Researcher: The target is a ferritin/DPS domain-containing protein from Planctomycetales: MMTVDVLNRLLAMHSRSLPTYLVSAPPWYPESDSNAMVALRHVAEDHALMVDRLGAEIMREHGAVKAGEFPMTYTDLHDLSIDFVLRQVVSELQGNLEEIQTCMDQLQNAPAAKALAEEALGATQGHLDNLISLESVS

The starting design is a 70-residue minibinder: DEIDELWRAGMEIPDFGKPRELMTKLRFSPPEKRPEIKEQLKEALKEAMEDPDVDEETKKAAEELYKKLQ

Computed backbone of the complex, before any changes:
Amino acid sequence: MMTVDVLNRLLAMHSRSLPTYLVSAPPWYPESDSNAMVALRHVAEDHALMVDRLGAEIMREHGAVKAGEFPMTYTDLHDLSIDFVLRQVVSELQGNLEEIQTCMDQLQNAPAAKALAEEALGATQGHLDNLISLESVS
Amino acid sequence: DEIDELWRAGMEIPDFGKPRELMTKLRFSPPEKRPEIKEQLKEALKEAMEDPDVDEETKKAAEELYKKLQ
Repeated sequence: MMTVDVLNRLLAMHSRSLPTYLVSAPPWYPESDSNAMVALRHVAEDHALMVDRLGAEIMREHGAVKAGEFPMTYTDLHDLSIDFVLRQVVSELQGNLEEIQTCMDQLQNAPAAKALAEEALGATQGHLDNLISLESVS
Repeated sequence: DEIDELWRAGMEIPDFGKPRELMTKLRFSPPEKRPEIKEQLKEALKEAMEDPDVDEETKKAAEELYKKLQ
């Protein structure tokens, strides 16, 4: 698989993530849920920064950025409790760990691209630890 | 801030592997998880310092980061 194709898989994963969608249409939440919403906003911000960096690397490789589309199922999540939304984000990020590892394996001969995947893996693990700890407290 | 400085130092190392993953995890993890992640990072840095297949520039960077975590 070409390096640009792998980079675009990572880019679409971040640019069309559930946290990114939620920032664009934030749900109402009570004050007791504000920590969860702050954590979700931080995930979306980091996804946006990773998208910028992935896009720059794709351009350096002379590729075209292909951001993809939000899954249609995300539109079914408005008006749901923050606890349910948090569980959906956790599930998505857990799936992302496997996909990022696969992308890293395909980037062994592209150190600059692999470094971005290594950062994405670490960031996803850290955000998961944070979000899971918030589930436990609520 | 201290964690951001560690992360930025690691960005300069092109083929860092597990230490880069762990420095990034540390940056985004909740505070109560950070001591465990720091210990994992120290172990990964020590492994890099001792790995004969790792170049000398990367080993020197790993040593400098290891000292900052002490």

Where do they meet?

Modeller: On a helical face of the target, mainly from A115 to N130. The binder's second helix and its flanking loops lie against it. Every structure and outcome here comes from computation, with nothing measured.

Researcher: Do P14->W and P30->A, both in binder loops, weaken the interaction?

Modeller: Yes, the prediction is weaker. P14 grazes the target's P111 and A115, while P30 rests on its D129 and N130. The variant has no reliable placement, and neither change can be singled out.

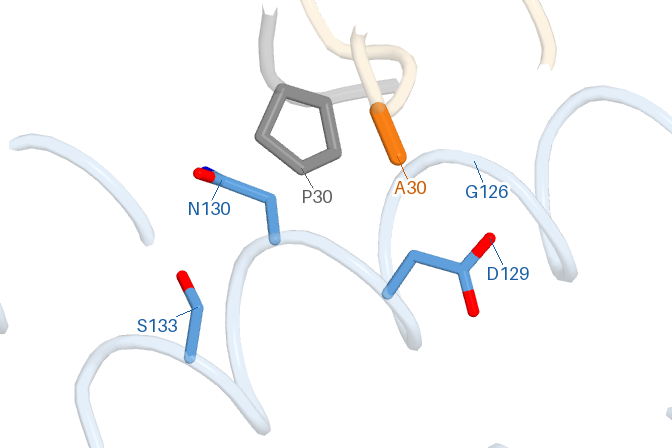
P30->A near the target's D129 and N130, with the old side chain gray, the new one orange and target residues blue. Throughout, dashed lines are the polar contacts of just the one model drawn; a bond that most other predictions lack is treated as absent in the text.

Researcher: Were the binder to carry G17->N, how would it fare?

Modeller: Likely far worse than the starting design. This loop glycine hydrogen-bonds through its backbone to the target's E118. Asparagine leaves the pose uncertain, perhaps because the loop needs glycine's conformational freedom.

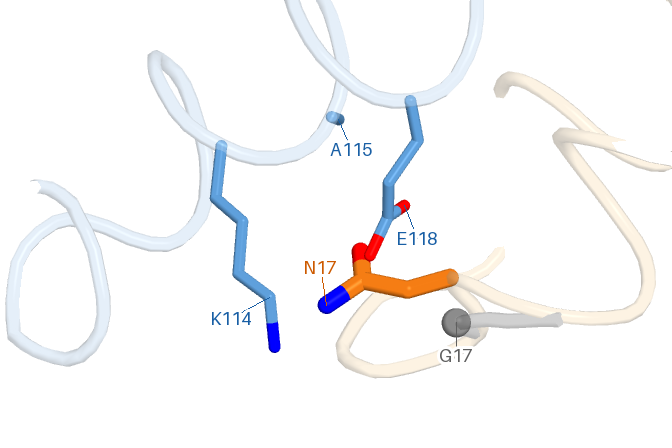
G17->N, overlaid on the earlier pose, near the target's K114, A115 and E118.

Researcher: Is binding stronger or weaker with R20->N, in the second helix?

Modeller: Much weaker, as modelled. Arginine lies along the target's A115, E118 and E119 and forms a salt bridge with E118. Asparagine is shorter and uncharged, and no dependable pose emerges.

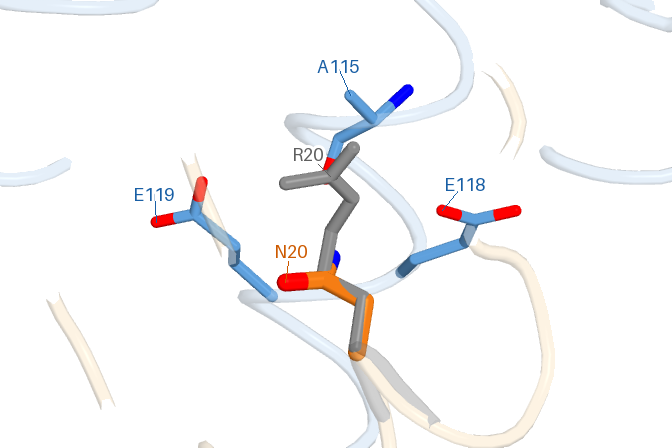
R20->N, overlaid on the earlier pose, near the target's A115, E118 and E119.

Researcher: Do K25->S and P30->Q improve binding?

Modeller: No, predicted binding declines sharply. K25, on the second helix, lies against the target's G122 and Q125. Serine lacks that reach, but with the proline also gone and the pose unresolved, the cause stays open.

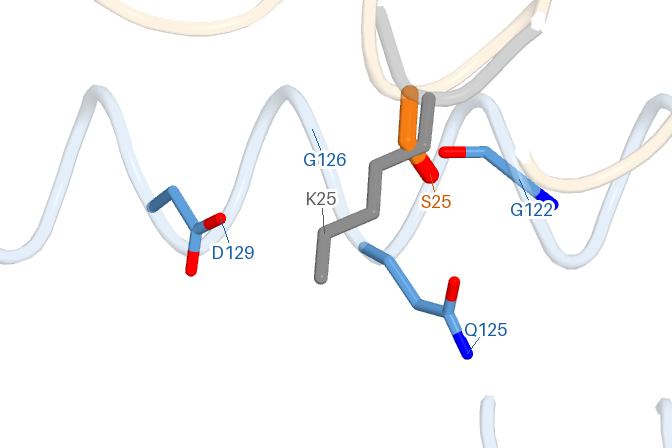
K25->S, overlaid on the earlier pose, near the target's G122, Q125 and D129.

Researcher: Does E21->A enhance affinity, reduce it or leave it alone?

Modeller: It is predicted to be neutral. This helix glutamate touches the target's L121 and hydrogen-bonds to Q125. Alanine only skims E118, L121 and G122, which suggests that the hydrogen bond adds little.

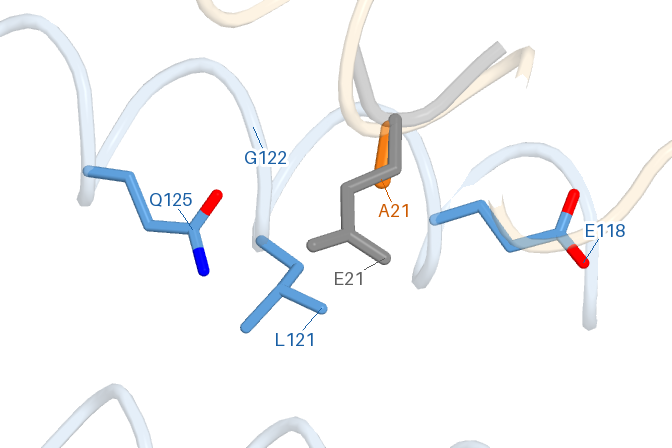
E21->A beside the target's E118, L121 and Q125.

Researcher: Do R20->E and S29->G weaken the interaction?

Modeller: Yes, greatly, in the prediction, and the pose becomes unreliable. Glutamate would put negative charge by the target's E118 and E119, a plausible cause. Loop residue S29 hardly meets the target's G126, though its effect isn't isolated.

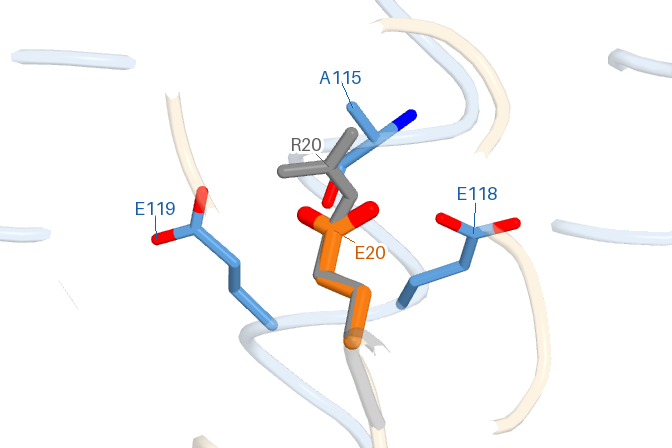
R20->E, overlaid on the earlier pose, near the target's E118 and E119.

Researcher: How would the binder fare with K25->R?

Modeller: Likely far better, so this becomes the working design. Arginine keeps the contacts with the target's G122 and Q125 and adds a salt bridge to D129, probably thanks to its longer reach and broad charged tip. The binder's E21 meanwhile trades its Q125 hydrogen bond for contact with E118.

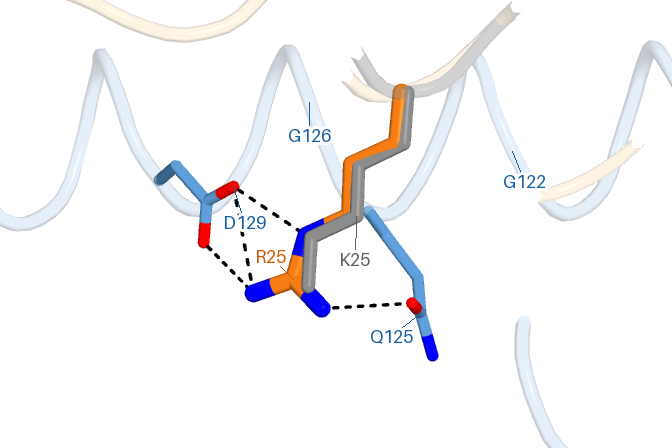
K25->R beside the target's G122, Q125 and D129.

Researcher: Stronger or weaker with R20->L?

Modeller: Far weaker, by prediction. Leucine still touches the target's A115 and E119, but the salt bridge disappears, as does the contact between the binder's E21 and the target's E118. Hydrophobic contact apparently cannot replace the charge.

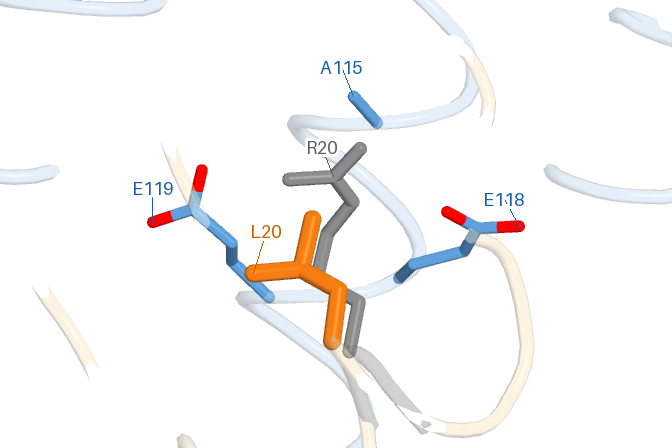
R20->L beside the target's A115, E118 and E119.

Researcher: Do E21->I and E32->K improve on the working design?

Modeller: Yes, predicted binding improves, and both changes are carried forward. Isoleucine retains contact with the target's E118 and L121 and reaches M104, a sensible hydrophobic match. On the third helix, residue 32 brushes the target's S133 and, as lysine, S136 too. The credit belongs to the pair.

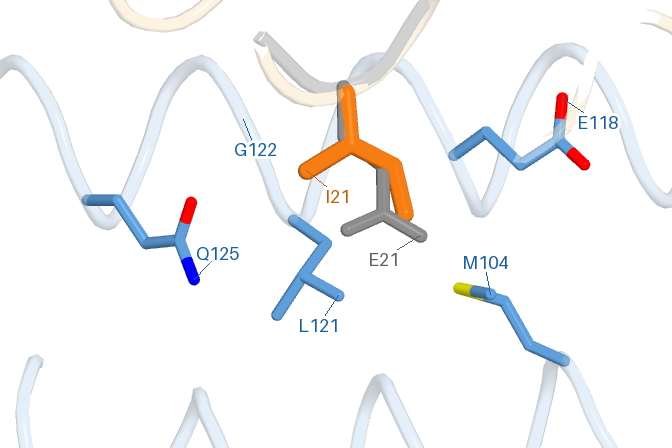
E21->I beside the target's M104, E118 and L121.

Researcher: How would you categorise T24->I?

Modeller: Strongly affinity-reducing, as computed. Both side chains sit on the second helix against the target's E119, G122 and A123. The binder's M11 gains contact with E119 while R20 loses it. The helices may approach too closely here for extra bulk.

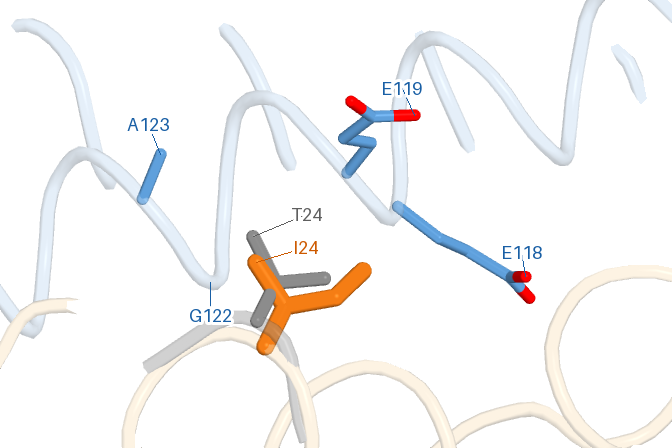
T24->I facing the target's E119, G122 and A123.

Researcher: Do R25->H and P30->G weaken the interaction?

Modeller: Yes, it is predicted to weaken. Histidine offers the target's D129 a hydrogen bond in place of the salt bridge, and glycine gives up most of proline's contact with D129 and N130. Either loss could matter, despite a new backbone hydrogen bond from the binder's F28 to N130.

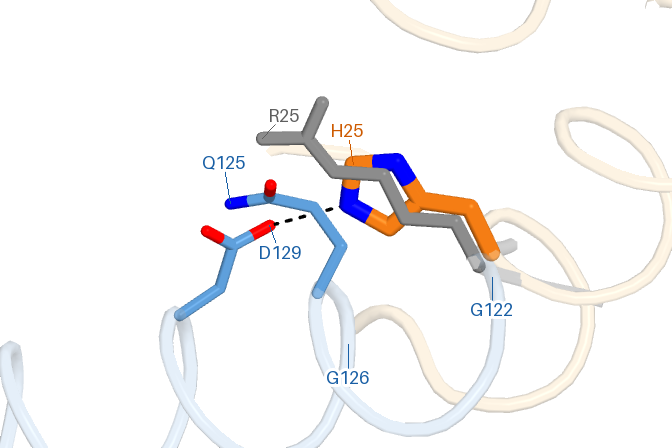
R25->H beside the target's G122, Q125 and D129.

Researcher: How would G17->Q with P30->L fare?

Modeller: Likely far worse. Glutamine touches the target's M104 and E118 and hydrogen-bonds to K114, but glycine's backbone bond to E118 is gone. Leucine bonds through its backbone to N130 while leaving D129, and the binder's F28 loses the target's H127. The new contacts apparently don't compensate.

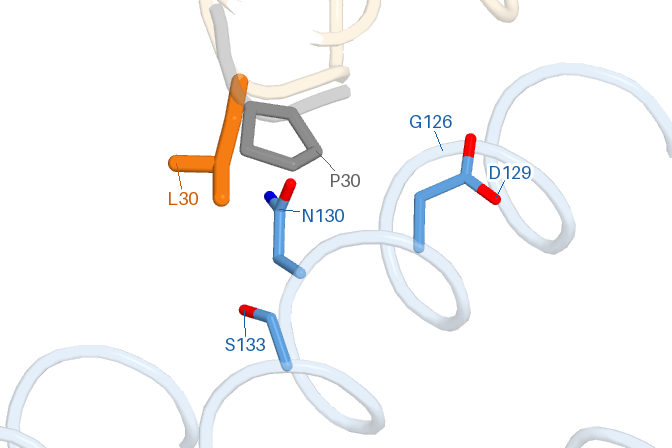
P30->L near the target's D129 and N130.

Researcher: Stronger or weaker with I21->L?

Modeller: Weaker, in the model. Leucine touches the target's L121 and G122 but misses M104 and E118. The binder's G17 loses its bond to E118, although S29 gains one to D129. These side chains are isomers, so shape seems to matter.

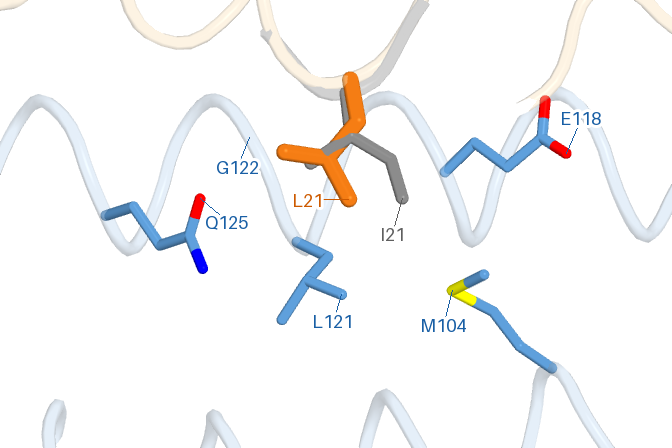
I21->L near the target's M104, L121 and G122.

Researcher: Do R20->N and F28->N improve binding?

Modeller: No, predicted binding declines. N20 hydrogen-bonds to the target's E118 and the A115 backbone, but makes no salt bridge. F28, late in the second helix, spans the target's D46, A123, G126 and H127, whereas asparagine keeps only the last two. The contacts don't explain why this drop is milder than for R20->N alone in the starting design.

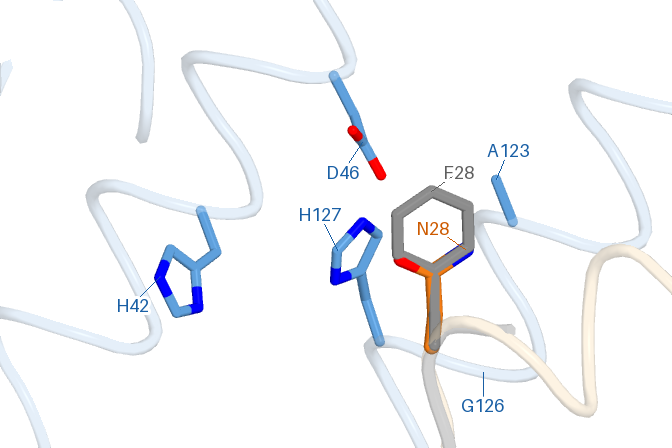
F28->N near the target's D46, A123, G126 and H127.

Researcher: Which category fits M11->D with P30->W?

Modeller: Affinity-reducing, by prediction. M11, on the first helix, just grazes the target's R53, while aspartate sits near E119 and may be repelled. Tryptophan reaches the target's A39, N130 and L134 but leaves D129. Their separate effects are unknown.

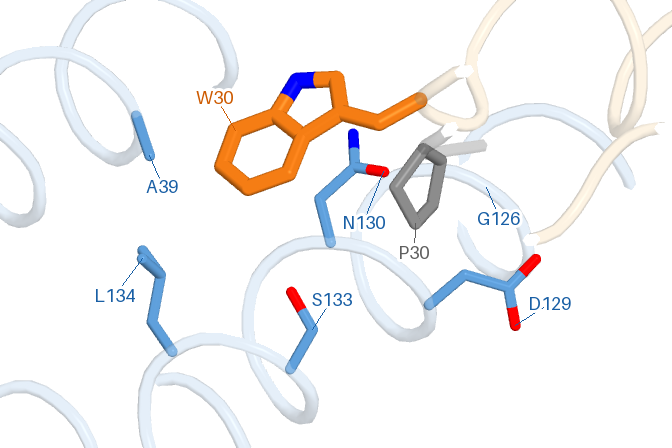
P30->W near the target's A39, N130 and L134.

Researcher: Does T24->A weaken the interaction?

Modeller: No, the prediction is essentially unaffected, so threonine stays. Alanine keeps the target's E119 and G122 but loses A123, and the binder's R25 gains a backbone hydrogen bond with G122. Threonine's hydroxyl looks dispensable.

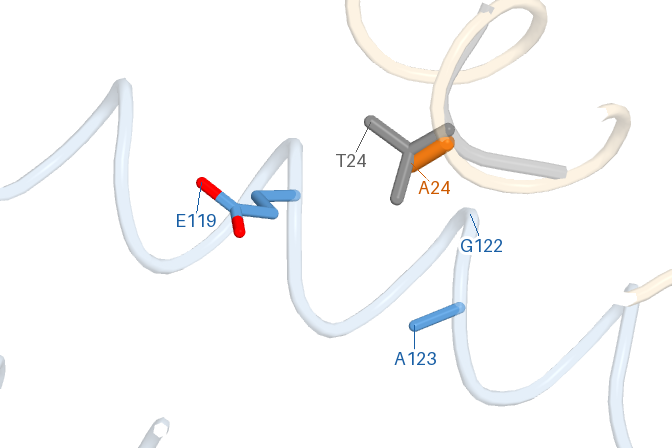
T24->A facing the target's E119, G122 and A123.

Researcher: Were the binder to carry T24->L and K32->L, how would it fare?

Modeller: Likely far worse. The binder shifts, and neither leucine holds a steady contact. Its G17 loses the target's E118, and its K33 loses D129. Crowding at position 24 would fit the isoleucine result, though K32->L may contribute.

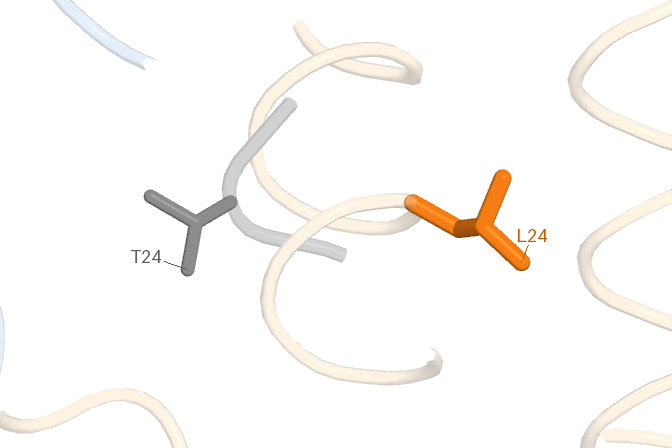
T24->L, with the old binder overlaid on the new pose and no target residue near enough to draw.

Researcher: Stronger or weaker with T24->A and K32->R?

Modeller: Neither; predicted binding is about equal, and the working design stands. Alanine again keeps the target's E119 and G122, and arginine only brushes S133. The backbone bond from the binder's R25 to G122 appears again, while that from G17 to E118 is lost.

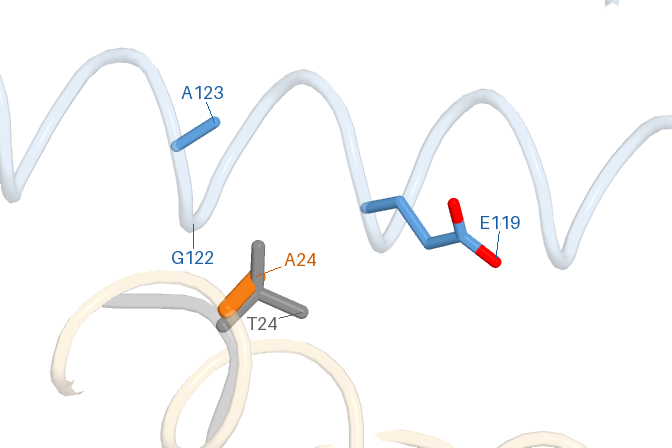
T24->A beside the target's E119, G122 and A123.

Researcher: Which design is best overall?

Modeller: The one carrying E21->I, K25->R and E32->K. Its modelled interface is confident, and it is predicted to bind far better than the start: DEIDELWRAGMEIPDFGKPRILMTRLRFSPPKKRPEIKEQLKEALKEAMEDPDVDEETKKAAEELYKKLQ

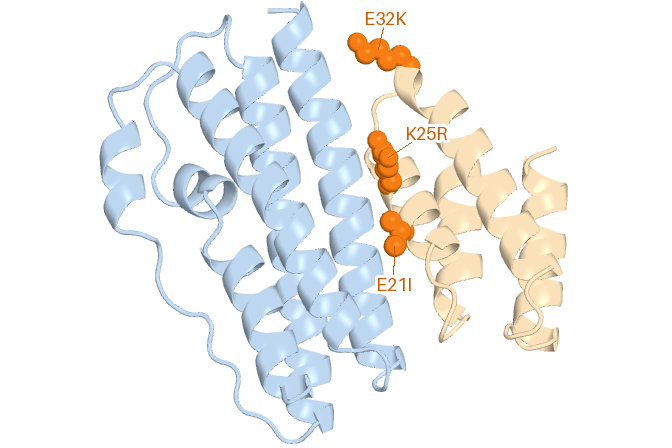
The final complex, with the target pale blue, the binder pale orange and side chains that differ from the start as orange spheres.

Researcher: What does this target want from a binder?

Modeller: The predictions favor arginines at binder positions 20 and 25, paired with the target's E118 and D129. Between them, position 24 should stay small, threonine or alanine, against the target's G122. At 21, isoleucine reaching the target's M104 and L121 is preferred to leucine, and glycine suits the loop at 17.

The evidence for keeping F28 and P30 is softer, since they only change alongside other residues, and position 32 appears peripheral. The predictions argue against bulk at 24, a side chain at 17, losing either salt bridge and, more tentatively, adding acidic residues near the target's E118 and E119.